# Design review: a minibinder against a bacterial DUF3052 domain-containing protein

Target sequence: MLDALAKKLQIKPESRVLVLDAPDGYTDGLAPLPEGAVLSTTAKGTFDVVHLFVREAKDLAKKAPRALAAVREGGVLWISYPKKSSGVKTDITRDHGWDVVEEAGWGPVSQVSIDDTWSALRWKPEATVTRKAGSKVAPDTRATTTKSSSA

Starting 94-residue binder: QEEILNIDINAAYAADDLNPDDLQSFRYRDDNGLDGIVFAEDLGDGKVRALFYDEKTKTLYYSTDGKTFTPATDEQKKELIPYIDPDDKELIAQ

In silico complex, binder last:
């Protein structure tokens, strides 16, 4: 399980990885990293993979700008939040709490599990998200006002 | 008759965004009223392993190509459900 986590997070050889506000012991659990990959907890420069941990939407609003600025063009952005099953209080779910990130022009891609406490949601600039004609995907269910749609 | 869902989950993400040997999840919703959660793993060579949980009908569907989903058998559920996030297992069990 833990030796596969770097692979889950798309950490490649020679990549620069930024981890922000992670729980104690998280970065030790990423080891071993792919050959030549390096990990930083200081947002100096830009990175191939950025992983931000938050607990609540207000924390996300404060911290997301730094994480967004730190990921290089074409890089991978993960934002982790607590699972409801963990017992840690949060107002973030896969589907809710992400307004600040979406308003900054990013779209959600997919979610993976980090451990029993944390989920990680991957994000890309919305303009780079490939969506085929005729298919509809609604990763952000906060636009679900259509429950009261005219249908 | 068993309902077959024609869902192209590759339209929700670029195909190269799936990580081999890793189960990923995302919400899938369309204008036809489908609203559910996809759990998918890329097996390589154009093959996937995927479940779709339709929240309205509370039905699990299974697919090997990410496009045609049929009601999941008990064996197919045993293959993937243990790897699903606990929060989603609770949702599916209801």

The site is rich in lysine and arginine. The binder's first strand lies along target Ser110–Val112, and the preceding loop meets target Lys7 and Lys8. Binder Asp85, Asp87 and Asp88 face target Lys83, Lys84 and Arg94, while the binder's first helix reaches target Lys132.

All structures and changes in binding here are computed, and none has been checked by experiment. Substitutions are always in the binder, and each variant is compared with the running best.

## 1. p.Asp22Ile

Loop residue Asp22 rests against target Lys8. Its replacement is predicted to boost binding, and this variant becomes the running best. Ile22 contacts both Lys7 and Lys8, probably gaining from nonpolar contact with their hydrocarbon stems, although binder Ala12 loses target Val137.

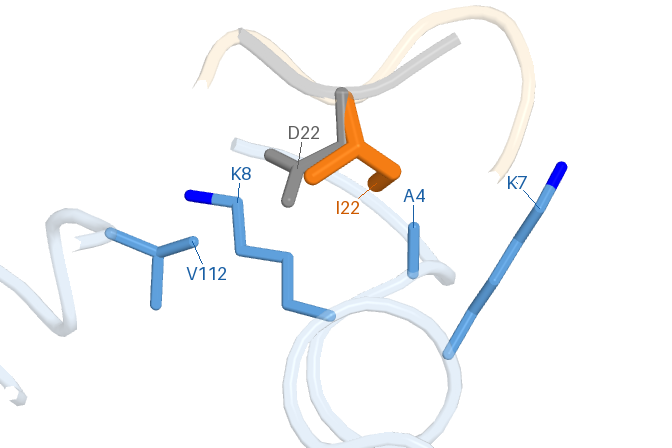
Close-up of p.Asp22Ile with target Lys7 and Lys8, showing the old side chain in gray, the new one in orange and target residues in blue. Here and below, any dashes link polar atoms that lie close in one sampled model; the description keeps to bonds found in a majority of the models.

## 2. p.Ala14Arg + p.Asp31Phe

Both positions are in loops: Ala14 grazes target Lys124 and Thr130, while Asp31 has no stable partner. The variant ranks far lower and yields no reliable complex. Arginine near a target lysine could be repelled, but the phenylalanine may also contribute.

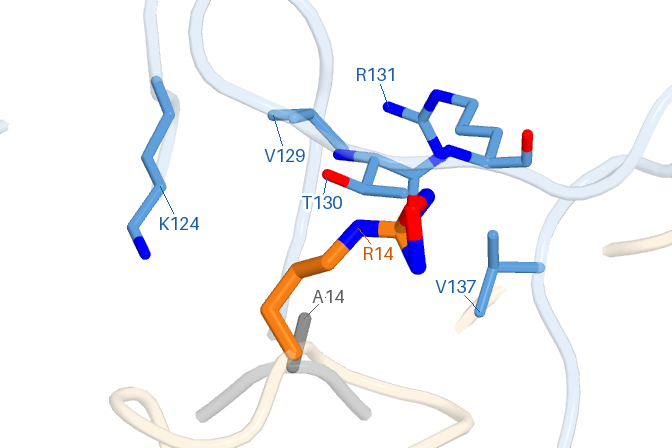
Close-up of p.Ala14Arg with target Lys124, Val129 and Thr130.

## 3. p.Asn19Asp + p.Ile22Asn

Loop residue Asn19 lies against target Lys7 and hydrogen-bonds to its backbone, and Ile22 covers Lys7 and Lys8. This variant is predicted to bind more weakly. Asp19 only brushes the lysines, Asn22 keeps just Lys8, and binder Tyr13 loses target Ser110. Aspartate lacks asparagine's side-chain hydrogen-bond donor, and both substitutions loosen contact with Lys7, so either could be responsible.

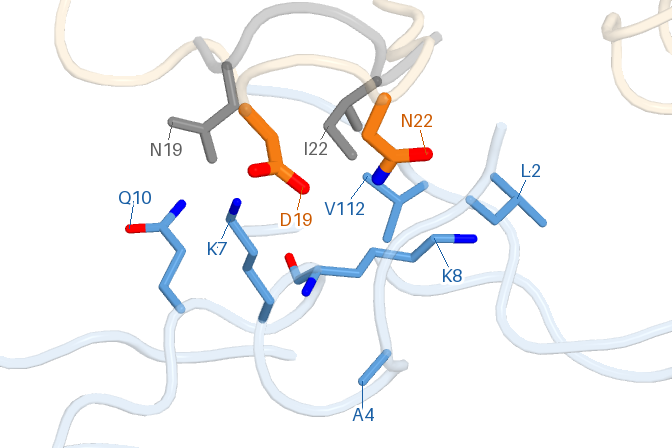
Close-up of p.Asn19Asp + p.Ile22Asn with target Lys7 and Lys8.

## 4. p.Asp21Gly + p.Gln24Glu

In the running best, loop residue Asp21 has no lasting target contact. Gln24, in the first strand, hydrogen-bonds to target Ser110 and lies against it and Val112. The pair is predicted to be advantageous, and both substitutions are carried forward.

Glu24 keeps the same contacts and Gly21 makes none, so contacts do not explain the gain. Glutamate may suit the basic surroundings, or glycine may ease the loop's turn.

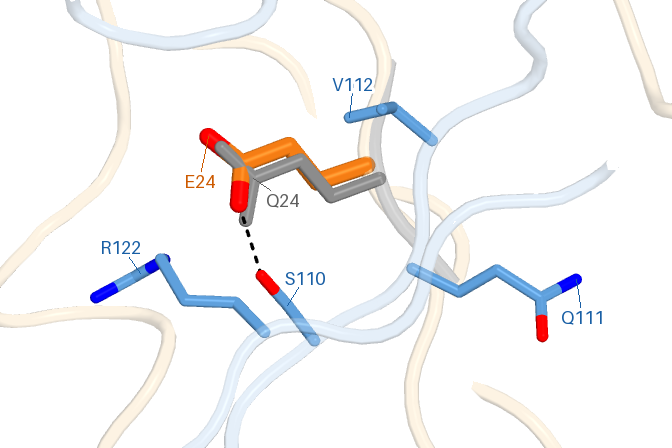
Close-up of p.Gln24Glu with target Ser110, Val112 and Arg122.

## 5. p.Asp8Glu + p.Ile22Val + p.Glu24Asn + p.Asp85Arg

Asp8 skims target Lys132, Ile22 covers Lys7 and Lys8, and Glu24 engages Ser110 and Val112. Loop residue Asp85 forms a salt bridge with target Lys83 and a hydrogen bond with Ser119. The result is a much poorer predicted binder.

Glu8 has no partner, Val22 reaches only Lys8, and Asn24 retains only the Ser110 hydrogen bond. Arg85 bonds to target Tyr81 and Ser119 but loses the salt bridge and sits near the like-charged Arg94. Binder Asn19 and Pro20 lose their bonds to target Lys7, while binder Asp16 and Asp17 gain backbone bonds to target Arg122 and Ser110. The charge reversal is a plausible cause, though it is not isolated.

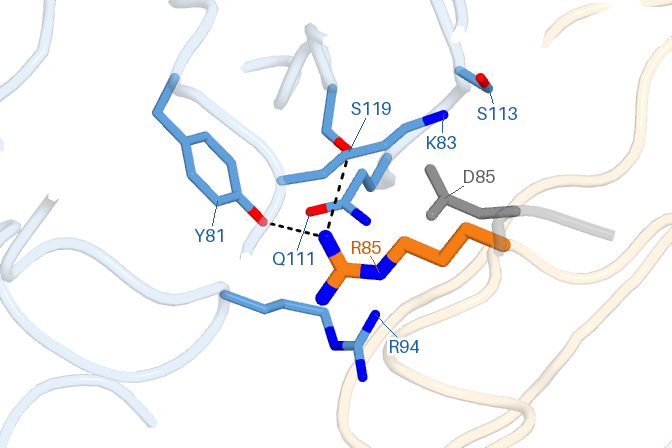
Close-up of p.Asp85Arg with target Tyr81, Lys83, Arg94 and Ser119.

## 6. p.Glu24Pro + p.Arg29Gln

Glu24 holds target Ser110 and Val112, and Arg29, further along the strand, pairs backbone to backbone with target Lys136. The combination is predicted to be severely damaging, with no dependable binding arrangement. Proline lacks a backbone NH and may distort the strand, but Gln29 cannot be cleared of a role.

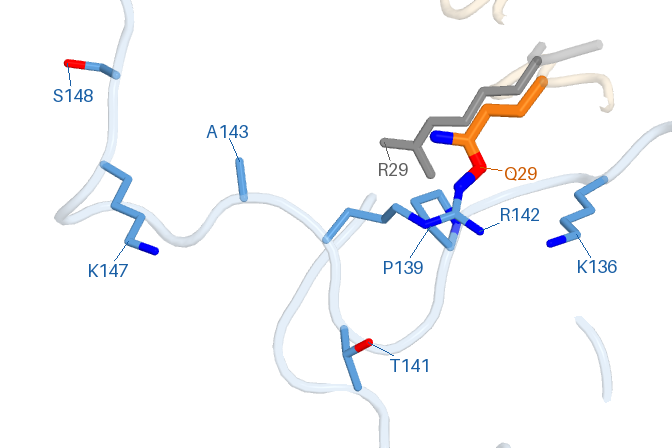
Close-up of p.Arg29Gln with target Lys136 and Pro139.

## 7. p.Asp31Glu

In the current running best, Asp31 forms a salt bridge with target Lys136. The longer acid is predicted to be tolerated, ranking about the same, and is not kept. Glu31 makes no persistent contact, which suggests that this bridge contributes little.

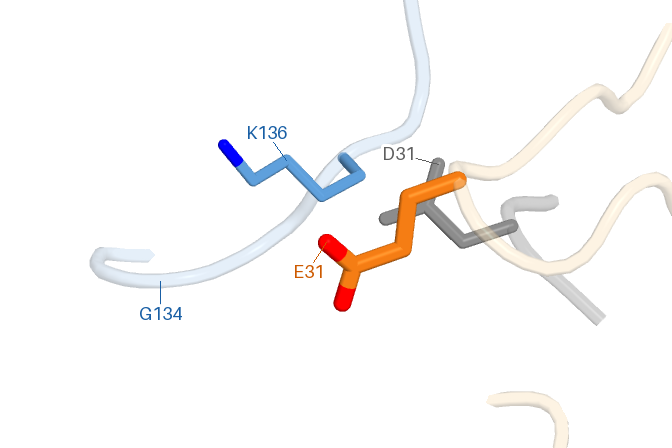
Close-up of p.Asp31Glu with target Gly134 and Lys136.

## 8. p.Ile22Asp + p.Arg29Lys

Ile22 lies across target Lys7 and Lys8, and Arg29 shares a backbone bond with target Lys136. Together the substitutions are predicted to diminish binding greatly.

The binder shifts. Asp22 forms a salt bridge with Lys8 but leaves Lys7, and Lys29 only grazes target Pro139. Binder Pro20 and Ala11 lose target Lys7 and Lys132, respectively. The result agrees with variant 1's preference for isoleucine, though the lost backbone pairing may matter too.

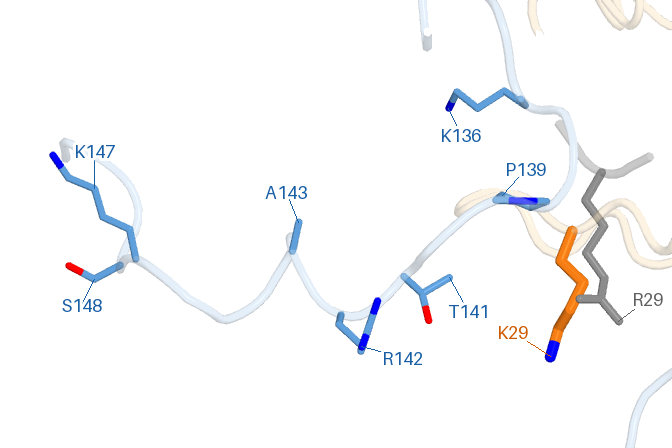
Close-up of p.Arg29Lys with target Lys136 and Pro139.

## 9. p.Glu24Gly

Glu24 hydrogen-bonds to target Ser110 and leans on Val112. Without its side chain, the design is predicted to bind far more weakly.

Gly24 makes only glancing contact with target Gln111 and Val112. As in variant 5, binder Asn19 and Pro20 release target Lys7 while binder Asp16 and Asp17 gain backbone bonds. This lone substitution suggests that a long polar side chain here helps seat both the strand and the preceding loop; glycine's flexibility may add to the cost.

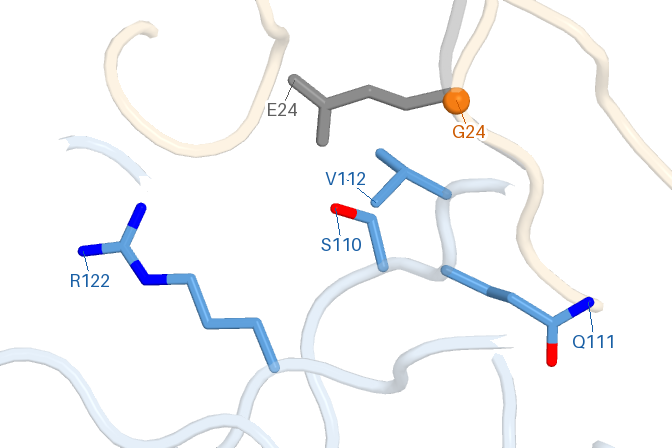
Close-up of p.Glu24Gly with target Ser110, Gln111 and Val112.

## 10. p.Ala11Asn + p.Asp35Asn

Ala11, in the first helix, touches target Lys132 and bonds through its backbone to Ser135. Asp35, in the second strand, has no regular partner. Predicted binding is essentially unchanged, and the running best stays. In a shifted pose, Asn11 and the backbone of binder Asn10 hydrogen-bond to Lys132, perhaps offsetting the lost contacts. Asn35 remains unengaged.

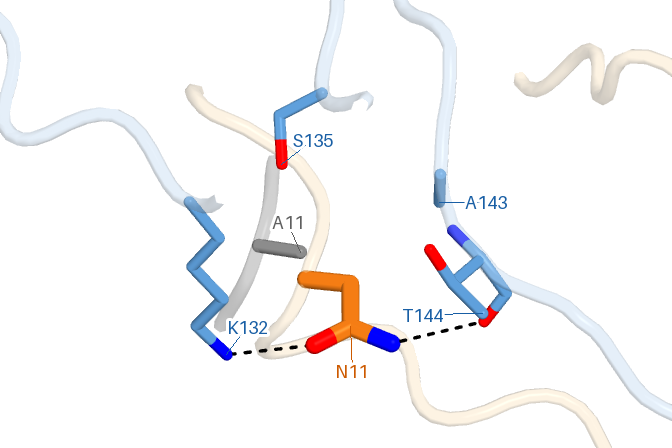
Close-up of p.Ala11Asn with target Lys132 and Ser135.

## 11. p.Gly21Ser + p.Glu24Asp + p.Asp31Asn + p.Glu90Ile

Glu24 contacts target Ser110 and Val112, and Asp31 pairs with target Lys136. Gly21 and Glu90, the latter in the third helix, make no consistent contact. This variant ranks much lower, and its placement on the target is uncertain. Aspartate may be too short at position 24, but the accompanying substitutions prevent a firm assignment.

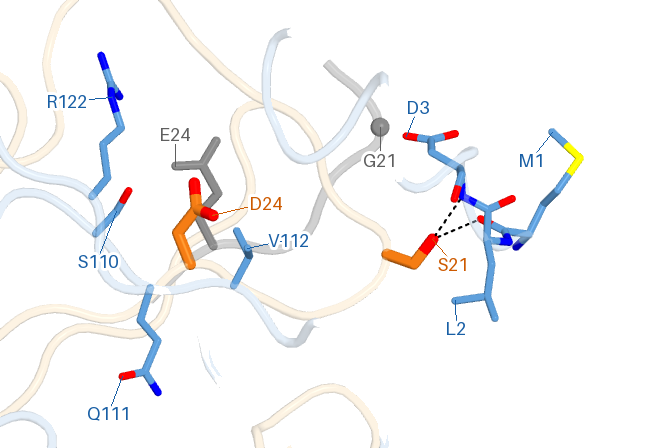
Close-up of p.Gly21Ser + p.Glu24Asp with target Met1, Leu2, Ser110 and Val112.

## 12. p.Ala15Glu

Loop residue Ala15 has no stable contact with the target. Glutamate is predicted to be tolerated without a clear gain, so it is not adopted here. The pose moves, and Glu15 just reaches target Thr130, apparently finding no charged partner.

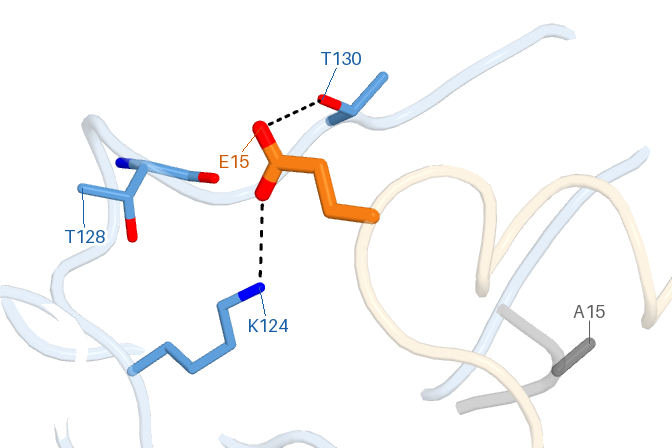
Close-up of p.Ala15Glu with target Lys124, Thr128 and Thr130, the old binder laid onto the new pose.

## 13. p.Gly33Met + p.Glu90Thr

Neither Gly33, in the second strand, nor Glu90 holds a target residue. The variant is a far poorer predicted binder, with no trustworthy docked structure. Contacts offer no explanation; replacing glycine might strain the binder's own fold.

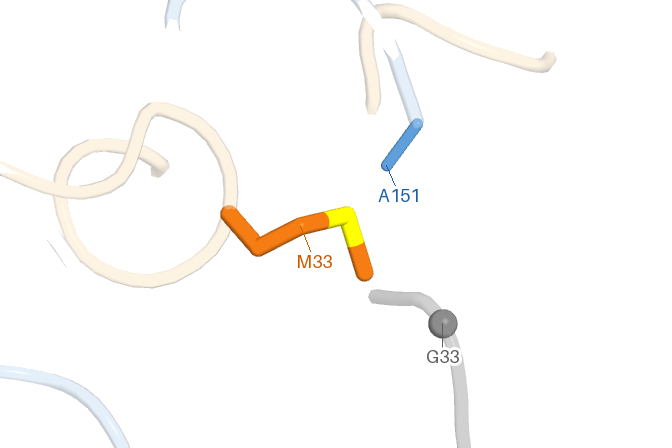
Close-up of p.Gly33Met with target Ala151, the variant laid onto the earlier design's pose.

## 14. p.Ala11Leu + p.Arg27His

Ala11 contacts target Lys132 and Ser135. Arg27, in the first strand, forms a salt bridge with target Asp95 despite lying near the like-charged Arg94. The variant is predicted to bind more weakly. Leu11 touches both of alanine's partners but lacks the Ser135 backbone bond, and His27 only brushes target Asp95 and Asp140. Losing the salt bridge to a shorter, mostly neutral side chain is a likely cost, though Leu11 may share the blame.

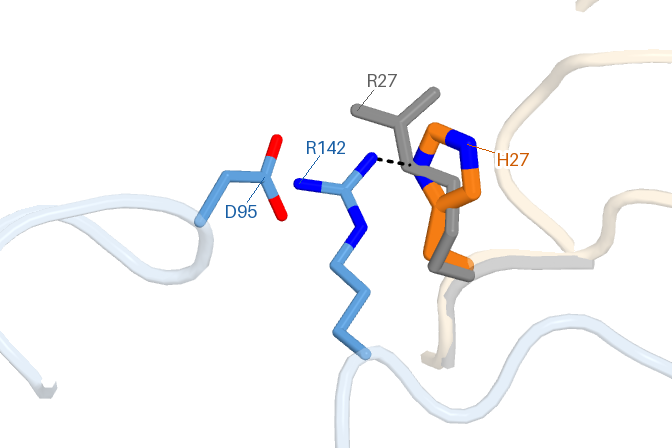
Close-up of p.Arg27His with target Asp95 and Arg142.

## 15. p.Ala15Glu + p.Phe26Ile + p.Lys47Thr + p.Glu90Ala

Phe26, in the first strand, rests on target Ser110. Ala15, Glu90 and loop residue Lys47 have no sustained contacts. This variant is predicted to bind more tightly and becomes the running best, with all four substitutions retained.

The binder resettles, with Ile26 against target Pro108 and Val109, and Glu15 touching Thr130 and forming a salt bridge with Lys132. Binder Tyr13 and Glu24 give up target Val109 and Val112, respectively, while Thr47 and Ala90 remain unengaged. Because Glu15 alone changed little, the gain probably needs at least one other substitution. Ile26, a strand-favoring residue on a nonpolar patch, is a reasonable candidate.

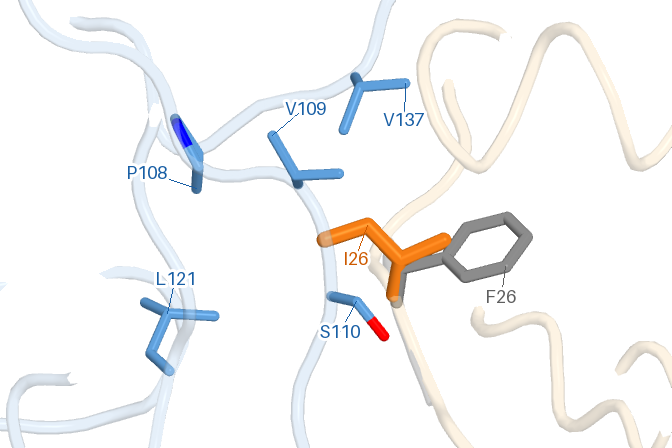
Close-up of p.Phe26Ile with target Pro108, Val109 and Ser110.

## 16. p.Tyr13Leu + p.Glu24His + p.Arg27Met + p.Tyr28Arg

Tyr13, in the first helix, lies against target Ser110, to which Glu24 hydrogen-bonds. Arg27 pairs with target Asp95, and Tyr28 grazes target Gly134. The set is predicted to diminish binding sharply, and no credible complex emerges. Methionine cannot keep the salt bridge, and histidine may not replace Glu24, but the individual effects are unresolved.

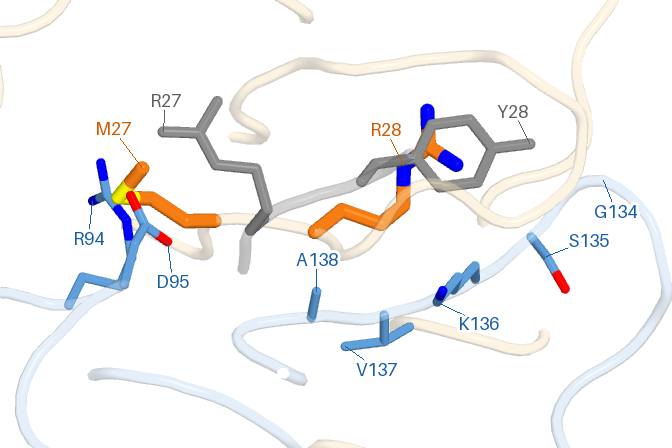
Close-up of p.Arg27Met + p.Tyr28Arg with target Arg94, Asp95 and Gly134, the variant laid onto the earlier design's pose.

## What the predictions favor

The best design overall is variant 15, which ranks far higher than the start and has a confidently predicted interface. It carries p.Ala15Glu + p.Asp21Gly + p.Ile22 in place of Asp22 + p.Gln24Glu + p.Phe26Ile + p.Lys47Thr + p.Glu90Ala.

Its sequence: QEEILNIDINAAYAEDDLNPGILESIRYRDDNGLDGIVFAEDLGDGTVRALFYDEKTKTLYYSTDGKTFTPATDEQKKELIPYIDPDDKALIAQ

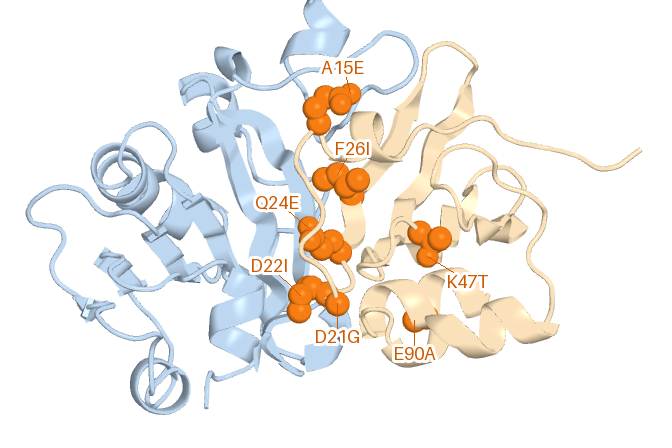
The whole final complex, with the target in pale blue, the binder in pale orange and side chains that differ from the start as orange spheres.

The predictions favor a binder strand paired through Ser25 to the backbone of target Gln111. It should offer a long polar side chain at 24, here glutamate, for target Ser110, and arginine at 27 for target Asp95. A branched hydrophobe at 26 fits target Pro108 and Val109, though its benefit is not isolated. In the preceding loop, they favor isoleucine at 22 against target Lys8, with Asn19 and Pro20 bonding to target Lys7.

Acidic binder residues meet the basic rim: Glu15 at target Lys132, Asp16 at Arg122 and Lys124, Asp85 at Lys83, Asp87 at Lys83–Ser85, and Asp88 at Arg94. Of these, Asp16, Asp87 and Asp88 are supported by modelled contacts alone.

The clearest things to avoid are glycine at binder position 24 and a return to aspartate at 22. Evidence from combined substitutions also argues against short side chains or proline at 24, arginine at 14 or 85, and replacing Asn19, Arg27, Arg29 or Gly33.